The target is the ribonuclease VapC from a Solirubrobacterales bacterium.

Target sequence: MIVVDSSVWIDFLRQAGTPQESELVELAGSDHDVALTGSILTEVLRGCDSDSEAEQIGQHLLNFTVLEPESELEYLRAAQVFREARSRGVTVHGLGDLLVASACLSKDAWLLHNDRDFDNLAAVSDLKIWKPTA

Starting minibinder sequence: DQLLALIEILKIIAEFFKKDSEEKVARGEDVGLNARRVVETAQLIKMIERFADAHKKRPHPKDAQVLAELQEIFRQIQQ

Modelled complex:
Amino acid sequence: MIVVDSSVWIDFLRQAGTPQESELVELAGSDHDVALTGSILTEVLRGCDSDSEAEQIGQHLLNFTVLEPESELEYLRAAQVFREARSRGVTVHGLGDLLVASACLSKDAWLLHNDRDFDNLAAVSDLKIWKPTA
Amino acid sequence: DQLLALIEILKIIAEFFKKDSEEKVARGEDVGLNARRVVETAQLIKMIERFADAHKKRPHPKDAQVLAELQEIFRQIQQ
């Protein structure tokens, strides 16, 4: 399972030309289970310019696996991840990033992202980062 | 089908690019340099629509040829 962060989805929607966008296309054509969280879905769709755009894009995003928290323990893990990273000199700046990291750790999933906070967090945690092949 | 979902999203994005290009032409903005982009965007939309229609009839997430064609369309939009 590869969770694709909102940073990659947003760049894909903007056609920014990043390696992570190309990797998303490759993964979608593979046997890999491409997933997102409810918070990622919200972050992507809140950036749409109209309700019509959000509805159309959202319908297709819901064809990917959408991870829901298994229990409140996932939120407690997110808070623990923040404290552990801070004790090692890493500050994660977004609550969304902590929730994504906690979801990935809970599912033992890989994360495809374009946000330095995840690389910094992975250096001090068990978070697995999916690297683009090209 | 994950690949089909991306194709449909790419189709939506291509229509937004087309609409933006047409609005610029209608306002007389960037006519000289953007006339080529309007034609290229319309051609890309047609390619994406054909690709999406063909893939809906035969979804094949492991088809390296289908994936390579989608990657080429994706690359052309980013230019």

Nobody measured binding here: every structure and every effect that follows came from a computational prediction.

## Variant 1: positions 9 and 17

We began with two swaps in the binder's first helix, I9->F and F17->M, and the modelled interface deteriorated. Binder I9 had rested against target F12, H60 and L61, while F17 had no consistent partner. After the swaps, the model could not place the binder reliably. A phenyl ring may have been too bulky at position 9, although the change at 17 could also have contributed.

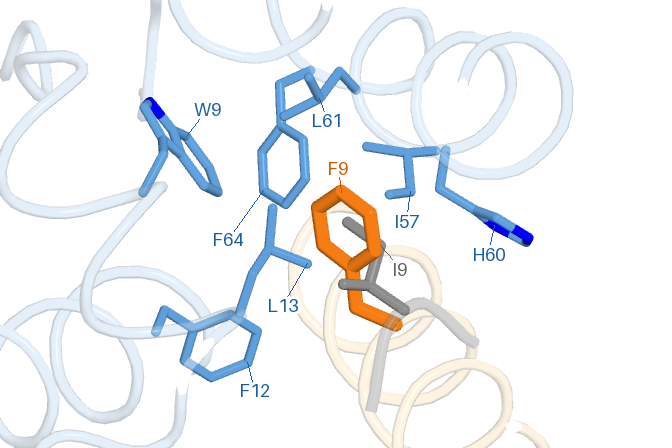
The I9->F swap near target F12, H60 and L61, with the old side chain in gray, the new one in orange and target residues in blue. These views use one predicted model apiece and draw its polar contacts as dashes; only those that persist from model to model count as bonds in the text.

## Variant 2: positions 3 and 6

Together, L3->P and L6->E were predicted to be severely damaging. Binder L3 had touched target A28 and G29 and shared a backbone hydrogen bond with A28. Its neighbor L6 had occupied a greasy patch formed by target W9, F12, L24, V25, A28 and F64. Proline cannot donate a backbone hydrogen bond, and glutamate is costly to bury, so either might explain why no dependable binding mode remained.

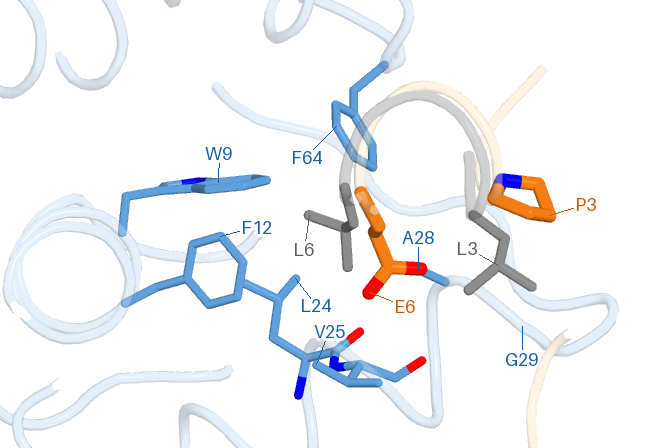
L6->E and L3->P, overlaid on the earlier design's pose, near target W9, F12, A28 and G29.

## Variant 3: positions 2 and 74

With Q2->Y and F74->K, the binder was much less likely to bind, by the model. Binder Q2 had lain against target A28, V34 and F64 while hydrogen bonding to the backbone of H32 and V34. In the third helix, F74 had touched target E21. The variant's placement was uncertain, but tyrosine probably could not reproduce the bonds made by glutamine's amide.

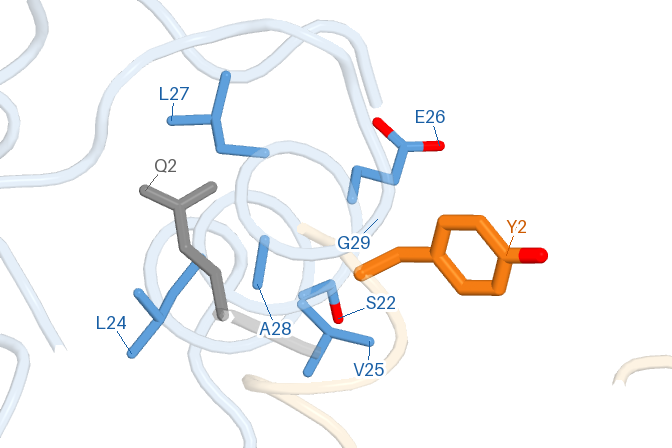
Q2->Y, overlaid on the earlier design's pose, with target residues including V25, A28 and G29.

## Variant 4: positions 13, 67 and 77

The swaps I13->M, L67->K and I77->Y were predicted to be tolerated, with essentially no change. Methionine kept the contact with target L13, as one nonpolar chain replacing another often does. Binder position 67 lost touch with target E26, position 77 lost its faint contact with Q15, and binder A5 reached target N63. The lost contacts apparently mattered little in this pose. The starting design remained the running best.

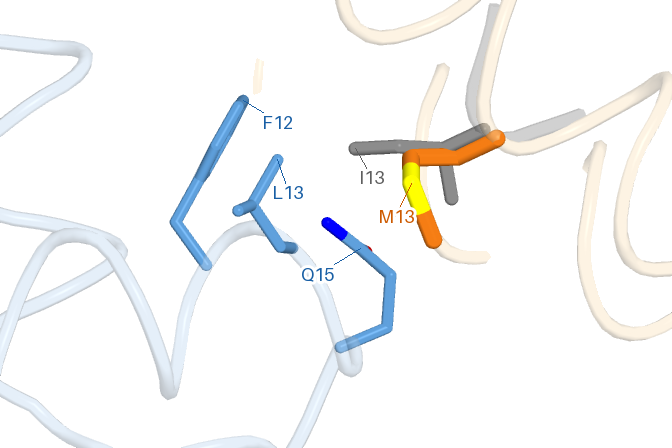
I13->M beside target F12, L13 and Q15.

## Variant 5: positions 2 and 8

Next came Q2->W and E8->A, and the modelled interface deteriorated sharply. Binder E8 had leaned on target H60, which a short alanine would struggle to reach. Tryptophan, meanwhile, put a large, rigid ring system where Q2 had bonded to the target backbone. Both were plausible costs, and with no trustworthy pose we could not separate them.

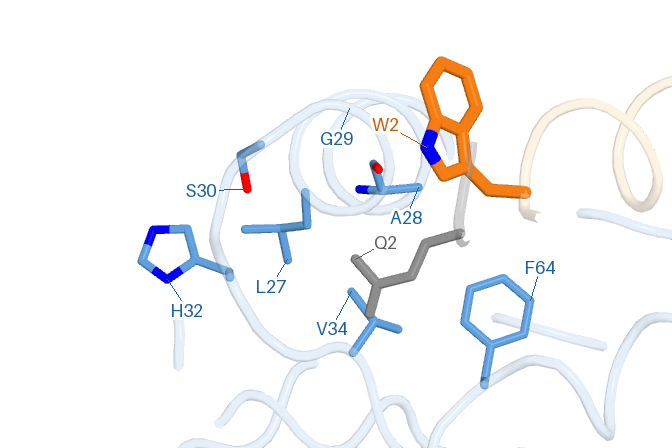
Q2->W, overlaid on the earlier design's pose, near target A28, H32, V34 and F64.

## Variant 6: positions 6 and 70

A binder carrying L6->R and L70->V was predicted to bind far more weakly, and it found no clear position on the target. Binder L70 had made no lasting target contact, so suspicion fell mainly on arginine. Like glutamate, it brought a charge to the nonpolar patch around target W9, F12 and F64, suggesting that neither sign suited it.

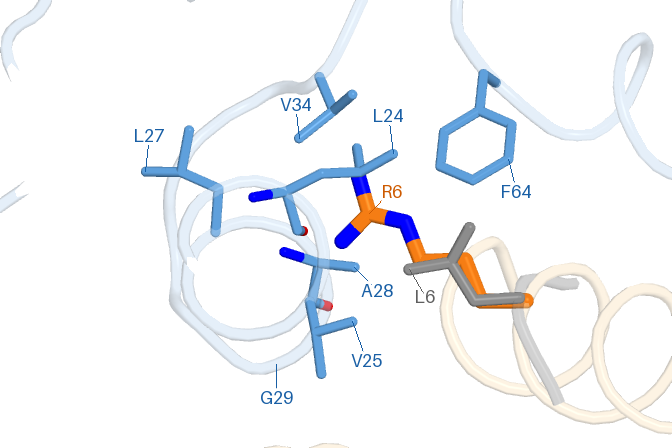
L6->R, overlaid on the earlier design's pose, near target L24, V25, A28 and F64.

## Variant 7: positions 3 and 77

The model judged L3->K with I77->V to be damaging. Binder I77 had only grazed target Q15, whereas L3 had covered A28 and G29. Lysine can still make a backbone hydrogen bond, so perhaps leucine's side chain mattered against those small residues too. The new complex was too uncertain to confirm this.

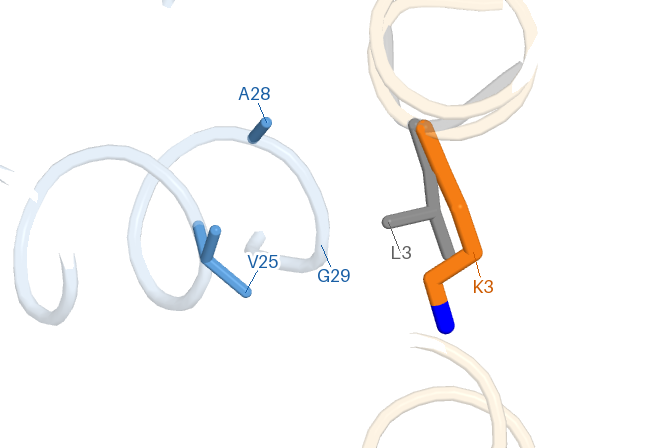
L3->K beside target V25, A28 and G29.

## Variant 8: positions 12, 13 and 74

Combining I12->Q, I13->W and F74->W left the binder far less likely to bind, by the model. Binder I12 had met target Q56 and I57, I13 had met L13, and F74 had met E21. One nonpolar side chain became polar and the others grew, so poorer burial or crowding could explain the failure to dock convincingly. We still held the starting design as the running best.

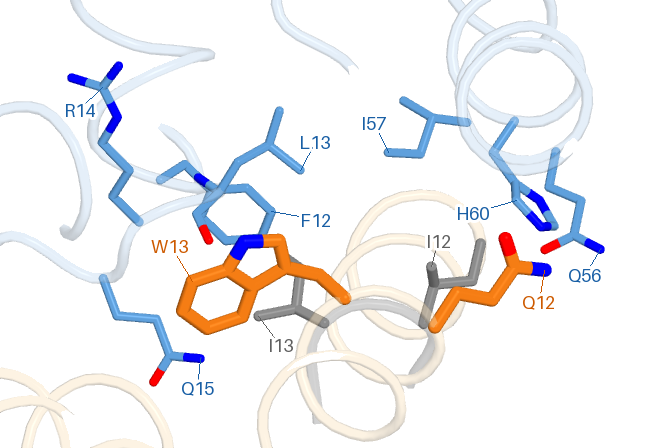
I13->W and I12->Q near target L13, Q56 and I57.

## Variant 9: positions 9 and 16

With I9->Q and F16->D, the modelled interface improved greatly, and this variant became the running best. Binder Q9 kept target H60 but let go of F12 and L61. Where F16 had rested on target E53, D16 now put one negative charge close to another. Those local changes hardly explained a gain.

However, the whole pose had shifted. Binder L10 reached target Q15, Q71 hydrogen bonded to that same glutamine, and A64 met target V25. In exchange, binder L6 lost target W9 and I12 lost I57. The benefit may have come from this new seating, though neither swap could be credited alone.

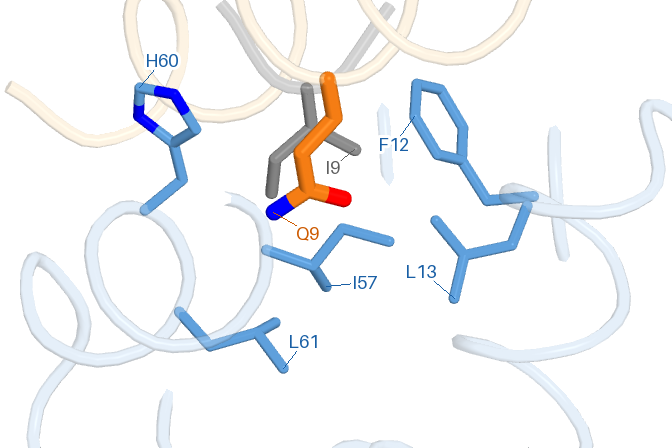
I9->Q near target F12, H60 and L61.

## Variant 10: positions 9 and 19

From there, Q9->I and K19->A were predicted to weaken binding. Isoleucine recovered target F12 and L61, binder L6 regained W9, and binder L44 and M47 reached Q15 and F12, respectively. But binder A64 and L67 both left target V25, and Q71 lost its hydrogen bond to Q15. Position 19 had no stable contact either way. The loosened third helix may have outweighed the added nonpolar contact.

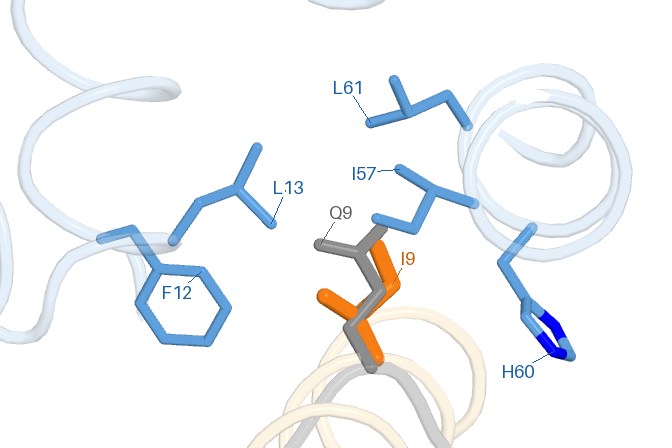
Q9->I near target F12, H60 and L61.

## Variant 11: positions 3 and 67

The pair L3->E and L67->A proved highly damaging in the prediction. In the running best, binder L3 covered target A28 and G29, and L67 lay against V25. Glutamate added a charge at the first site, and alanine removed most of the side chain at the second. Losing nonpolar cover at both may be why the model could no longer settle on a pose.

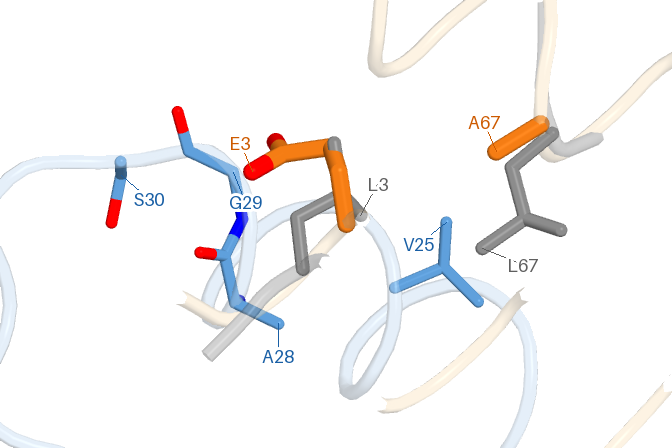
L3->E and L67->A, overlaid on the earlier design's pose, near target V25, A28 and G29.

## Variant 12: positions 6 and 67

After L6->D and L67->I, predicted binding was much weaker and the docking unreliable. Binder L6 had been nestled among target F12, L24, V25, A28 and F64, where a short, charged aspartate would be poorly accommodated. The swap at 67, beside target V25, was chemically mild, making aspartate the likelier cause.

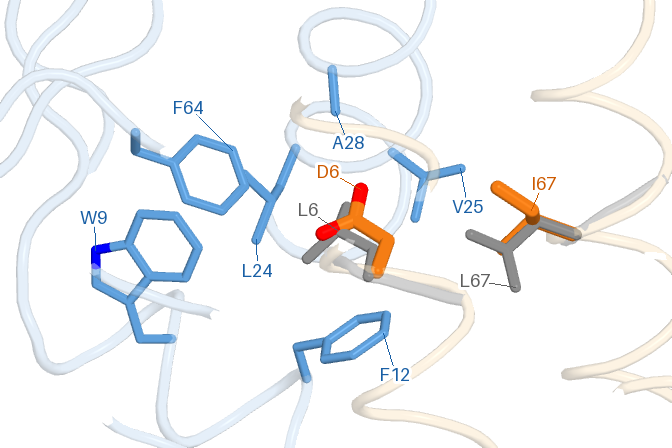
L6->D and L67->I, overlaid on the earlier design's pose, near target F12, V25 and F64.

## Variant 13: positions 2, 3 and 67

The modelled interface deteriorated badly with Q2->I, L3->M and L67->Q. Isoleucine had no side-chain donor or acceptor to offer the backbone of target H32 and V34. Methionine altered the shape facing target A28 and G29, and glutamine brought a polar group toward V25. No reliable pose emerged, though giving up the binder's Q2 amide was again a plausible cost.

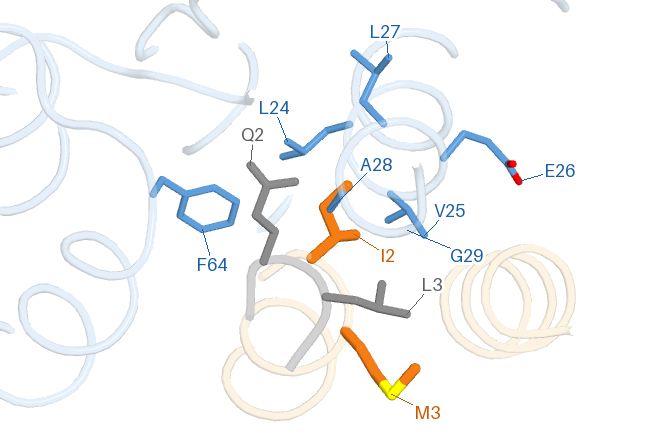
Q2->I and L3->M, overlaid on the earlier design's pose, near target A28, G29 and F64.

## Variant 14: positions 5 and 16

A5->S together with D16->Y was predicted to be advantageous. Binder S5 kept alanine's contacts with target H60 and F64 and added a hydrogen bond to N63. Y16 removed the like-charge pairing with target E53, lay against that residue, and hydrogen bonded to its backbone and to S52 and Q56.

Elsewhere, binder L3 regained its backbone bond to target A28, I12 returned to I57, and I13 reached Q15. Both new hydroxyl-bearing residues seemed suited to their polar neighbors, and we carried them forward together in the new running best.

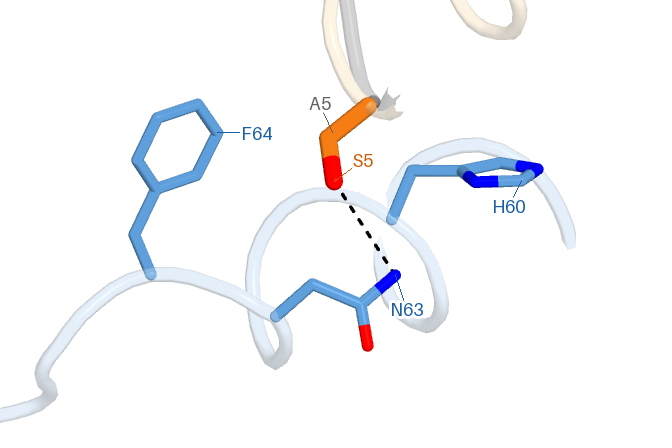
A5->S beside target H60, N63 and F64.

## Variant 15: positions 9, 10 and 68

With Q9->I, L10->I and A68->L, the binder was predicted to bind more tightly, and all three swaps entered the running best. Binder position 9 went from touching target I57 and H60 to touching F12, H60 and L61. Position 10 moved from target Q15 to F12, and L68 reached S22 and V25, where alanine had made no regular contact. Binder L6 recovered target W9, while I13 left Q15 and Q71 left F12.

Remember that Q9->I had also appeared in variant 10, with the opposite outcome. This time the third helix kept hold of target V25, perhaps helped by the longer L68. The value of isoleucine at 9 apparently depended on its company.

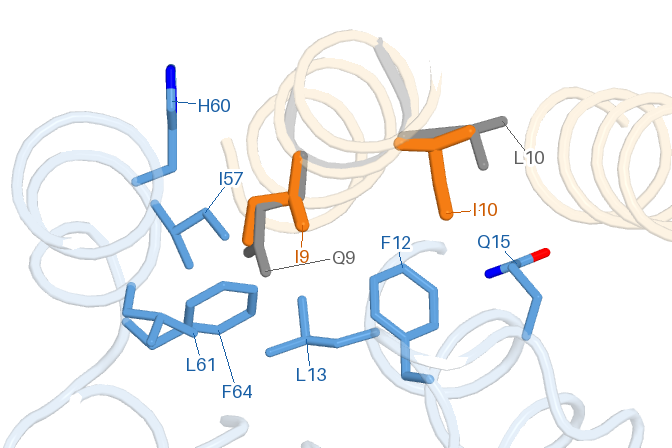
Q9->I and L10->I near target F12, Q15, H60 and L61.

## Variant 16: positions 10 and 67

I10->L and L67->Y made binding less likely, by the model. Binder Y67 retained target V25 and added F12, but leucine at 10 lost its contact with F12, and binder L3 slipped off target A28. Isoleucine's branching may have fitted better there, or the tyrosine ring may have competed for the same surface.

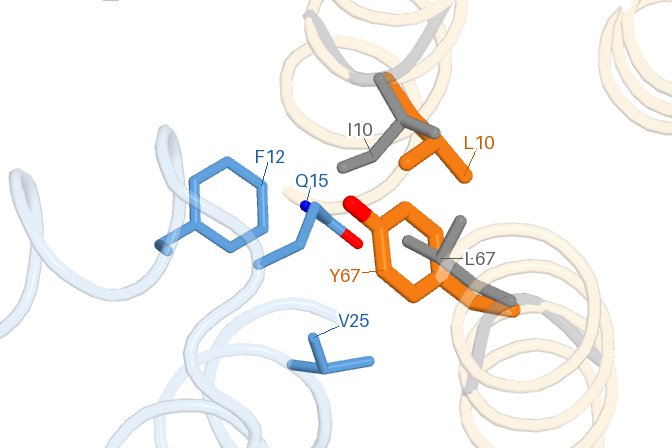
L67->Y and I10->L near target F12, Q15 and V25.

## Variant 17: positions 6 and 75

L6->F with R75->S was predicted to be strongly damaging. Binder F6 kept most of leucine's partners but lost target V25. Arginine at 75 had stretched across target Q15 and G17, whereas serine only brushed Q15. Binder S5 also lost target H60, although Q71 gained F12. The ring may have fitted poorly despite being nonpolar, or shortening the arginine may have loosened the third helix.

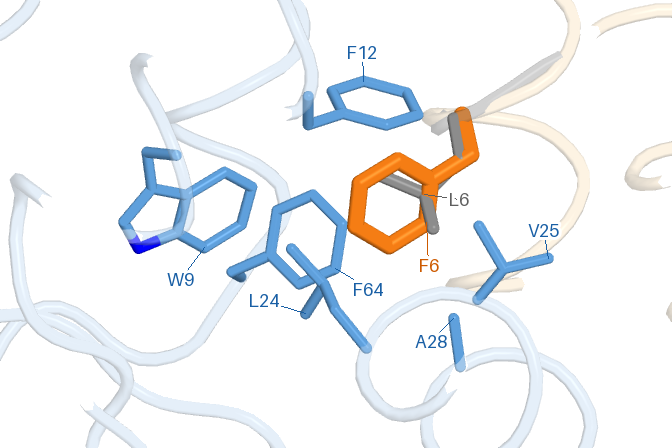
L6->F among target W9, F12, L24, V25, A28 and F64.

## What this target wants

The best design overall was variant 15, with a confidently modelled interface that was greatly improved over the start. Its net swaps were A5->S, L10->I, F16->Y and A68->L.

Final sequence: DQLLSLIEIIKIIAEYFKKDSEEKVARGEDVGLNARRVVETAQLIKMIERFADAHKKRPHPKDAQVLLELQEIFRQIQQ

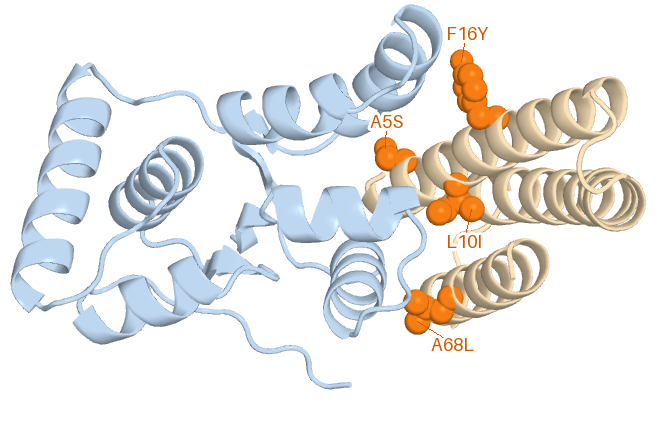
The whole final complex, with the target in pale blue, the binder in pale orange and side chains that differ from the start as orange spheres.

Every variant combined swaps, so the preferences at single positions remain inferences. On the binder's first helix, the predictions favored glutamine at 2 for the backbone of target H32 and V34, leucine at 3 over A28 and G29, and leucine at 6 in the nonpolar patch around W9, F12 and F64. Isoleucines at 9, 10, 12 and 13 extended that cover to target L13, I57 and L61, although glutamine at 9 also served in one setting. At the polar rim, the favored design offered serine at 5 to target N63 and tyrosine at 16 to S52, E53 and Q56.

On the third helix, the predictions favored keeping hold of target V25, through binder A64, L67 and L68, and of target Q15, through Q71, F74 and R75. They argued against charge or an aromatic ring at binder position 6, proline or charge at 3, and replacing the Q2 amide with a ring or a nonpolar chain.